A helical phenylalanine, ringed by binder side chains in the starting model, was the most distinctive residue of the site. It belongs to the target, a type II toxin-antitoxin system RelE/ParE family toxin from Microcystis, and the binder was a 119-residue nanobody (VHH). All structures and outcomes were computed rather than measured, with each mutation judged by how a prediction model rated the interface.

Target sequence, possibly one domain of the protein: MKSKSSIGIGPIFQRDLFNLPKSEAGAALKTFRKISQLTWEQSGQDQGLKWEKINSKKGQKGENLYSFIIRQKYRAIAAREGDYLRILSLHSDYAIAYQ

Starting nanobody: QVQLVESGGGLVQAGGSLRLSCTASGRGLRILFSAWFRQAPGKEREFLATVETSGNSTYYMDSVKGRFTISRDKGKNTVYLQMDSLKPEDTAVYYCTALIVDDDFDIYWGQGTQVTVSS

In silico complex, binder last:
Amino acid sequence: MKSKSSIGIGPIFQRDLFNLPKSEAGAALKTFRKISQLTWEQSGQDQGLKWEKINSKKGQKGENLYSFIIRQKYRAIAAREGDYLRILSLHSDYAIAYQ
Amino acid sequence: QVQLVESGGGLVQAGGSLRLSCTASGRGLRILFSAWFRQAPGKEREFLATVETSGNSTYYMDSVKGRFTISRDKGKNTVYLQMDSLKPEDTAVYYCTALIVDDDFDIYWGQGTQVTVSS
């Protein structure tokens, strides 16, 4: 039996979340809620999230890193430990594409 | 309608201590994390500390680490900021903020409480 994802928000992202415009913060929070209602496999099948594994680096504890889309505009970076996802940072799509 | 109310500010001598409280009013609230900010006259708002409710994880900015302690009382929807070894440069309006689920996910700010540290 597979568990739904648990979401944590890293402290740097917590600081930045409070500084986002209201509509963008709301979109991020709704996306986090959606992910928390899904198993990892269900999240991977969601066409709006577009999860991608980031093979070029690992988290500080050696965790695999992944990105997902918020409002078809931003990509969030998360570290995964089993059913736990820690949100680390937020980037615009074009910034991710060019470094 | 959710409101955050700070209390505990005031005038204190350098080296002294204050304990700020921030209580969320409302029924059936789920607070995901709470934070404290401050703003001194003519300066930008400064993030100080945060606490995550599910695990009681805390994080502090270096400017206050070791002097300030954030904590919460789960039963009362209250978050605290214990401020020790206060300095004149800690003089500011202190704001609590929280990520709360009421009917949706939303971010709330308190009205602020003045802390004045005299030399």

Residues are numbered sequentially along each chain, not by an antibody scheme. In the starting model, that phenylalanine, target Phe18, lay against binder Phe33, Phe37, Thr97, Ile107 and Trp109. To one side, binder Thr50 hydrogen-bonded to target Gln14, while binder Phe47 and Tyr59 met target Arg15 and Pro11, respectively. To the other, CDR3 reached target Leu29 and Arg33. Each trial made one mutation in the current lead, the best design up to that point.

## Trial 1: A35L

A35L, in CDR1, was predicted to be beneficial. Binder Ala35 had only grazed target Phe18, whereas leucine packed against both Phe18 and Gln14. Binder Tyr59 also gained a contact with target Ile12. The longer nonpolar side chain probably filled space that a methyl group had left empty. This variant became the current lead.

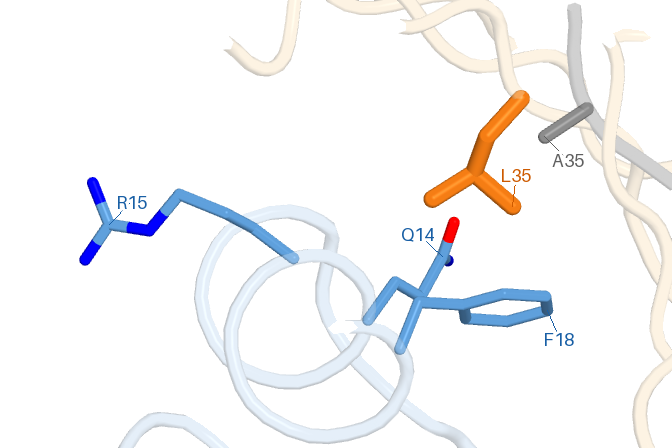
A35L beside target Gln14, Arg15 and Phe18, with the old side chain in gray, the new one in orange and target residues in blue. Only one of the repeated predictions is pictured each time, with dashes for its possible hydrogen bonds; only those that persist from model to model count as bonds in the text.

## Trial 2: Y108F

Y108F, in CDR3, was neutral by the score and was not retained. Both rings made only marginal contact with target Phe18, so the tyrosine hydroxyl appeared to contribute little to the interface.

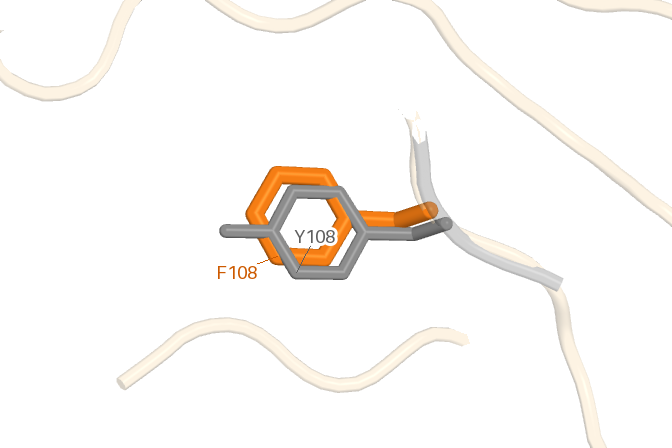
Y108F, with no target residue near enough to be drawn.

## Trial 3: Y59R

The modelled interface deteriorated sharply with Y59R, in CDR2. Binder Tyr59 had rested on target Pro11 and Ile12, but the arginine variant could not be placed reliably on the target. Aromatic rings pack well against proline, and a flexible, charged chain was presumably a poor substitute on this nonpolar patch. The lead kept Tyr59.

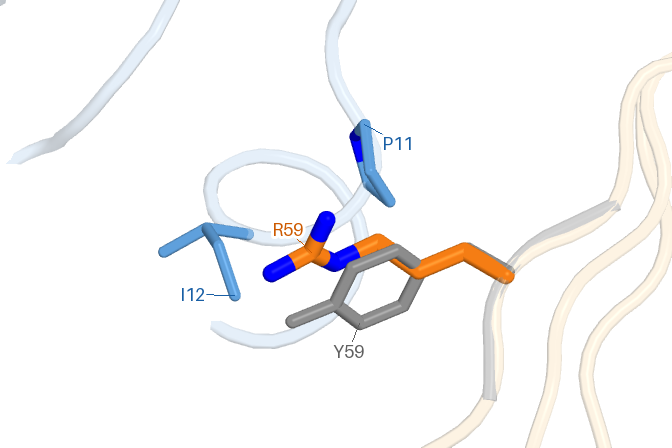
Y59R laid onto the earlier design's pose, with target Pro11 and Ile12.

## Trial 4: A98N

A98N, in CDR3, gave a poorer predicted binder and was discarded. Asparagine, like alanine, only brushed target Phe18, while binder Phe33 lost its packing against that ring. The larger, polar side chain may have disturbed its neighbours without adding a useful contact of its own.

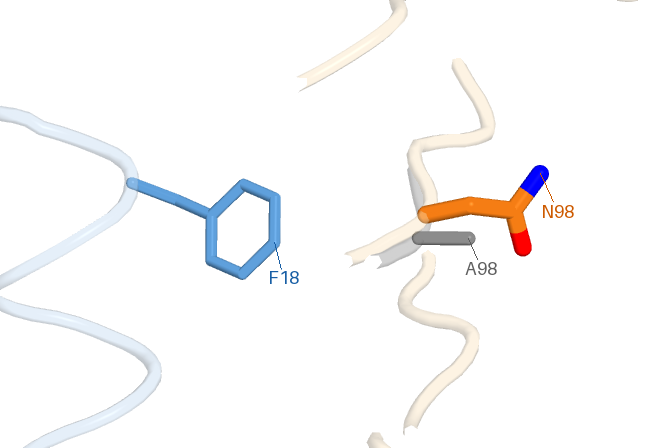
A98N near target Phe18.

## Trial 5: L99W

L99W, also in CDR3, was predicted to be strongly deleterious. Binder Leu99 had packed against target Phe18 and Leu29, and with tryptophan the prediction settled on no dependable arrangement of the complex. The rigid indole was probably too bulky for the space between them. Leucine was retained.

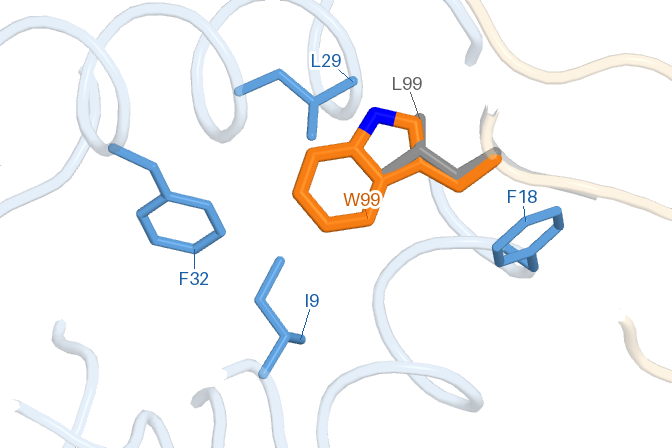
L99W superimposed on the earlier design's pose, with target Ile9, Phe18, Leu29 and Phe32.

## Trial 6: T50S

The CDR2 mutation T50S was inferior by the score. Serine preserved the hydrogen bond to target Gln14 but lost threonine's packing against Pro11 and Gln14. Binder Phe105 gained a contact with target Phe32, and binder Ile107 with target Leu29, but these did not compensate. The threonine methyl group thus seemed useful in this lead, and Thr50 stayed.

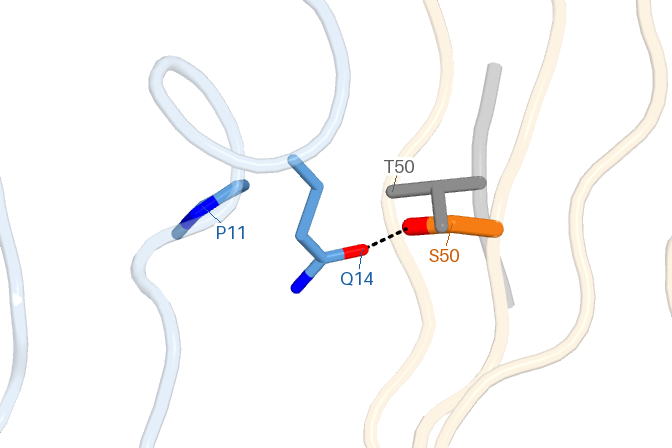
T50S with target Pro11 and Gln14.

## Trial 7: Y59G

Y59G produced a much poorer predicted binder and was rejected. Glycine removed the ring that had covered target Pro11 and Ile12, and the position of the nanobody became uncertain. Since both arginine and glycine fared badly, loss of the aromatic surface offered a simpler explanation than charge alone.

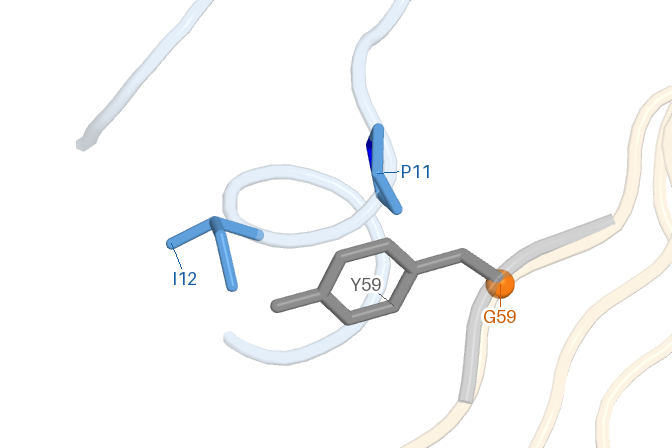
Y59G placed on the earlier design's pose, with target Pro11 and Ile12.

## Trial 8: D106E

D106E, in CDR3, left the modelled interface about as good as before, and the lead was unchanged. Aspartate had only skimmed target Lys22, and the longer glutamate found no consistent partner despite their opposite charges. Binder Ile107 picked up a contact with target Leu29, without evident benefit.

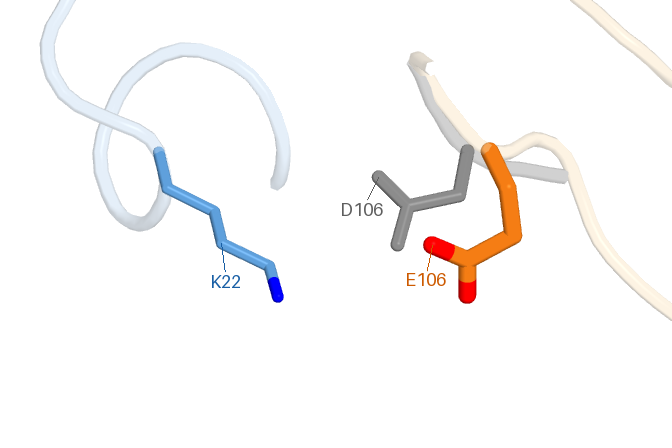
D106E near target Lys22.

## Trial 9: L99V

With L99V, the modelled interface deteriorated severely. The variant had no trustworthy pose to compare with leucine's packing on target Phe18 and Leu29. Valine is shorter and branches next to the backbone, so it may have failed to span those residues. Together with the tryptophan result, this suggested a need for leucine's size and shape, beyond hydrophobicity alone. Leu99 was kept.

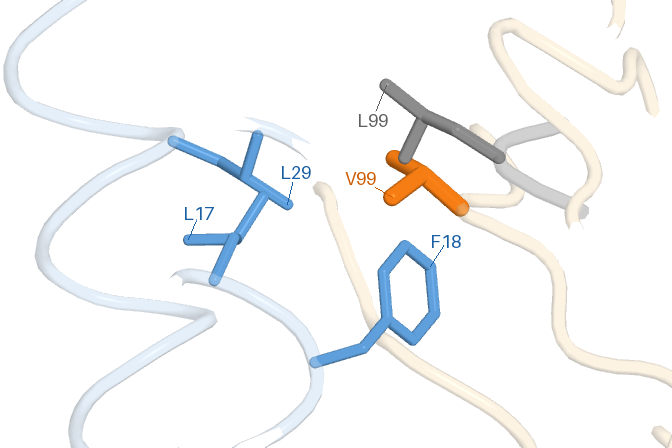
L99V with target Leu17, Phe18 and Leu29.

## Trial 10: E52A

E52A, in CDR2, was predicted to be neutral and was not adopted. Binder Glu52 had hydrogen-bonded to target Gln14, whereas alanine made no lasting contact. The bond was apparently dispensable, perhaps because a glutamate gives up favorable interactions with water to form it.

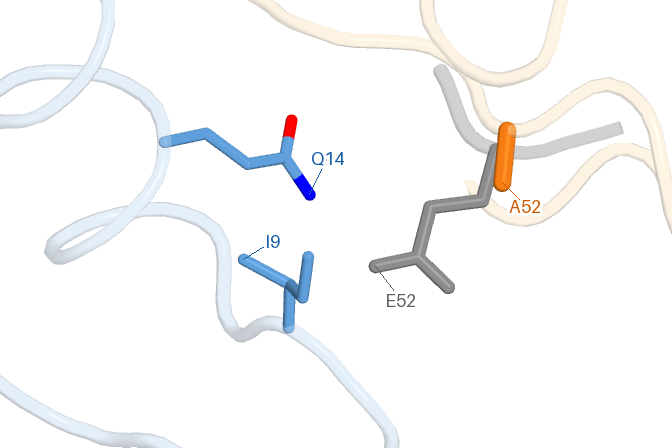
E52A with target Ile9 and Gln14.

## Trial 11: F33Y

F33Y, in CDR1, gave a much better predicted binder. Binder Phe33 had packed against target Ile9, Gln14 and Phe18. Tyrosine kept the Ile9 and Gln14 contacts, gave up Phe18, and formed a hydrogen bond to the backbone of Ile9, in a target strand. Binder Ile107 also gained packing on target Leu29, although that contact had appeared before without any improvement.

The new hydrogen bond was therefore the likeliest source of the gain. A backbone partner is less mobile than a side chain, and a hydroxyl on an already packed ring can reach it at little cost in flexibility. The variant, carrying A35L and F33Y, became the current lead.

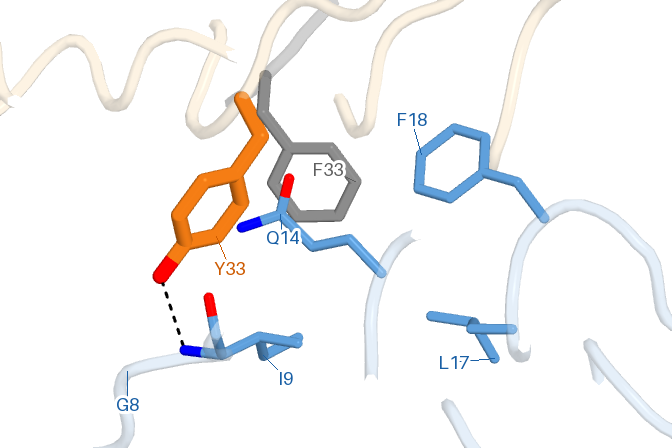
F33Y with target Gly8, Ile9, Gln14, Leu17 and Phe18.

## Trial 12: D106N

The CDR3 mutation D106N was neither superior nor inferior by the score, so the lead stood. Aspartate and asparagine both lay at the fringe of target Leu29. A hydrogen bond present in the lead, from binder framework Arg45 to target Asn19, disappeared. Neither that bond nor the charge at binder position 106 seemed to matter much.

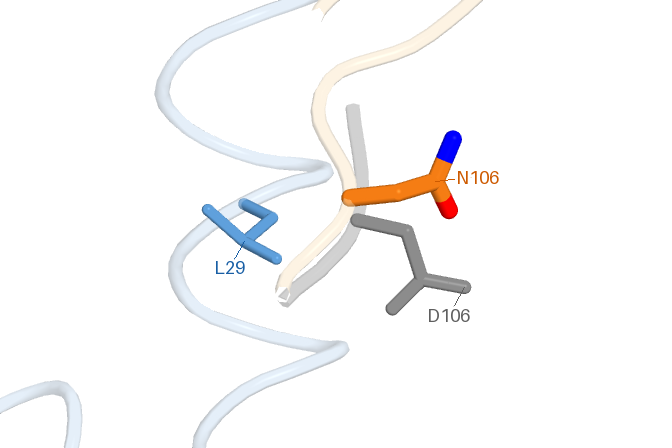
D106N near target Leu29.

## Trial 13: L35I

L35I was predicted to be deleterious and was set aside. Isoleucine still packed against target Gln14 and Phe18, but the surrounding contacts changed. Binder Tyr59 lost target Ile12, binder Leu99 traded target Leu29 for Ile9, and the bond from binder Arg45 to target Asn19 was lost. Moving the branch closer to the backbone may have altered how the nanobody sat on the site.

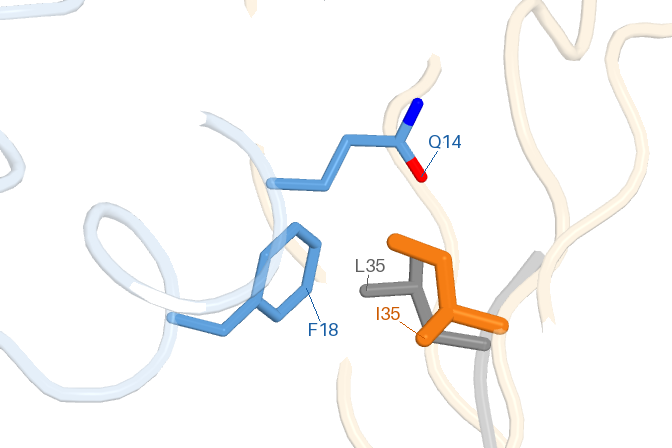
L35I with target Gln14 and Phe18.

## Trial 14: I107F

I107F, in CDR3, was inferior to the current lead by the score. Binder Ile107 had packed against target Leu17, Phe18 and Leu29. Phenylalanine kept only Phe18 of these and met Lys22 and Ala25 instead. The flat ring probably could not fit the recess beside the two leucines, and isoleucine was retained.

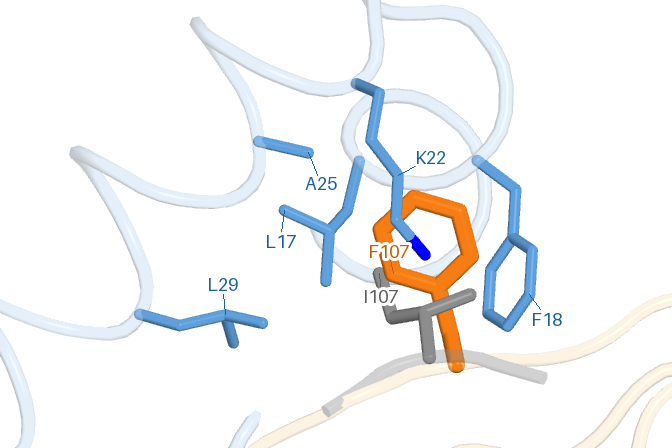
I107F with target Leu17, Phe18, Lys22, Ala25 and Leu29.

## Trial 15: L35F

L35F made the nanobody a far poorer predicted binder. Leucine had fitted against target Gln14 and Phe18, but no reliable complex emerged with phenylalanine. The space that accepted leucine in place of alanine was probably too tight for a ring. The mutation was dropped.

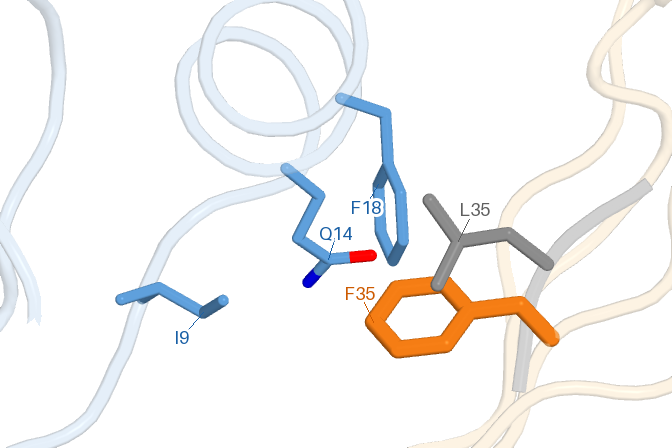
L35F with target Ile9, Gln14 and Phe18.

## Trial 16: L35Y

L35Y was far inferior by the score and was not carried forward. Tyrosine likewise replaced leucine's packing on target Gln14 and Phe18 with an uncertain pose. The hydroxyl that had helped at binder position 33 brought no rescue here, consistent with a limit on size at position 35.

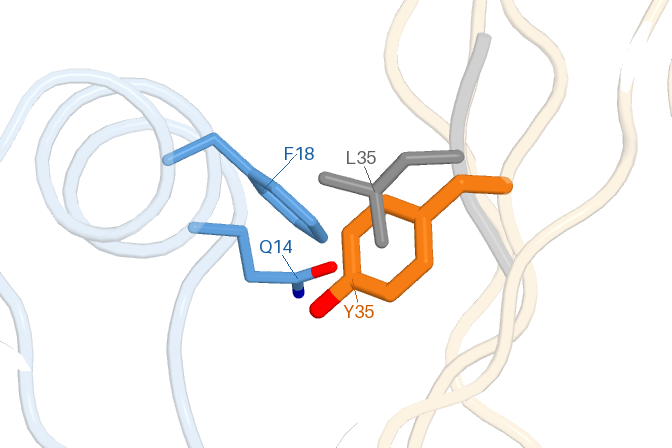
L35Y with target Gln14 and Phe18.

## Trial 17: D103Y

The predicted effect of D103Y, in CDR3, was neutral, and aspartate stayed. Binder Asp103 had been only just within reach of target Arg33, and tyrosine formed no persistent contact. Tolerance of so different a side chain suggested that this position lay largely outside the interface.

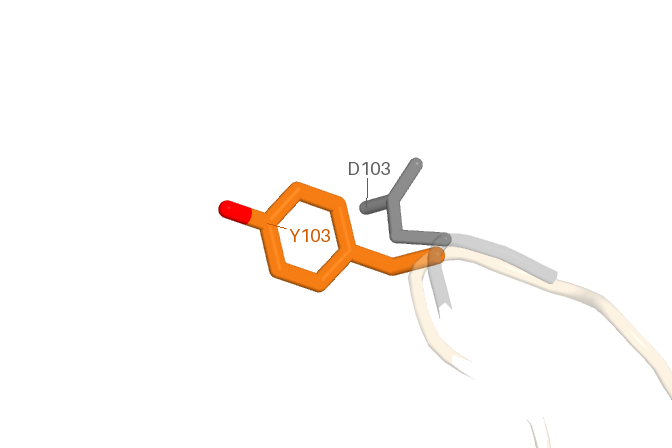
D103Y, with no target residue sufficiently close to be shown.

## Trial 18: I107M

I107M gave a predicted binder on a par with the current lead, which it did not replace. Methionine preserved the packing on target Leu17, Phe18 and Leu29 and added Ala25, while binder Arg45 lost its hydrogen bond to target Asn19. Unlike phenylalanine, the flexible chain could apparently follow the contour that isoleucine had occupied.

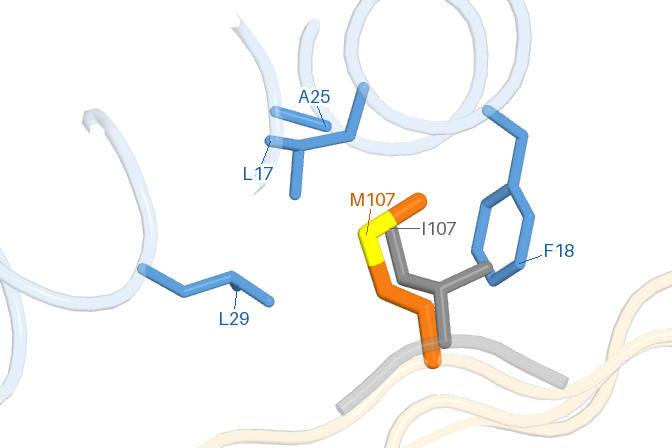
I107M with target Leu17, Phe18, Ala25 and Leu29.

## Trial 19: T50S

T50S, now made in the lead containing Tyr33, was predicted to be neutral, and threonine was kept. As in trial 6, serine maintained the hydrogen bond to target Gln14 and lost the packing on Pro11 and Gln14, so the local contacts did not explain the different outcome. The added anchor at binder Tyr33 may have made the methyl group less important.

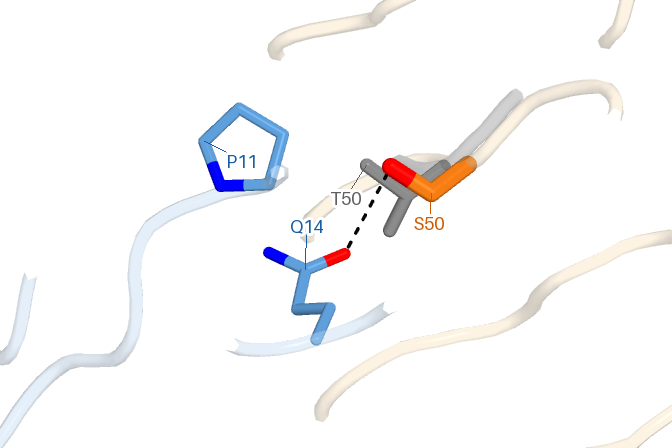
T50S beside target Pro11 and Gln14.

## The final design and what the target favored

The best design overall was the lead from trial 11, which differed from the start by A35L and F33Y. It was far superior to the starting nanobody by the score, and its interface was predicted with confidence.

Final sequence: QVQLVESGGGLVQAGGSLRLSCTASGRGLRILYSLWFRQAPGKEREFLATVETSGNSTYYMDSVKGRFTISRDKGKNTVYLQMDSLKPEDTAVYYCTALIVDDDFDIYWGQGTQVTVSS

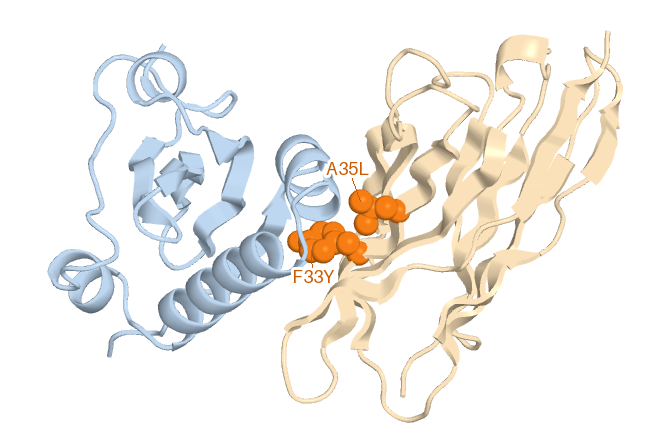
The whole final complex, with the target in pale blue, the binder in pale orange and the side chains that differ from the start as orange spheres.

The predictions favored a closely fitted, mostly nonpolar surface around target Phe18, supplied by binder Leu35, Phe37, Thr97, Ile107 and Trp109. Position 35 did best with leucine: alanine appeared too small, isoleucine less well shaped and aromatic rings too large. Toward target Leu29, binder position 99 preferred leucine to both valine and tryptophan, and position 107 accepted isoleucine or methionine, which each reached target Leu17 and Leu29.

Aromatic side chains were favored at two other points, with binder Tyr33 hydrogen-bonding to the backbone of target Ile9 and binder Tyr59 covering target Pro11 and Ile12. A small hydroxyl-bearing residue at binder position 50 maintained a bond to target Gln14, threonine being the safer choice. Binder Phe47 packed on target Arg15, binder Phe105 packed on target Leu29, Phe32 and Arg33, and binder Asp104 formed a salt bridge with Arg33. These three positions were never mutated, nor were 37, 97 and 109, so their roles rested on modelled contacts alone.

The predictions argued against rings at binder positions 35, 99 and 107, against removing the ring at 59, and against asparagine in place of Ala98. The changes tried at 52, 103, 106 and 108 made little difference. Overall, they favored side chains matched in size and shape to the surface around target Phe18 and Leu29, combined with a hydrogen bond to the target backbone at Ile9.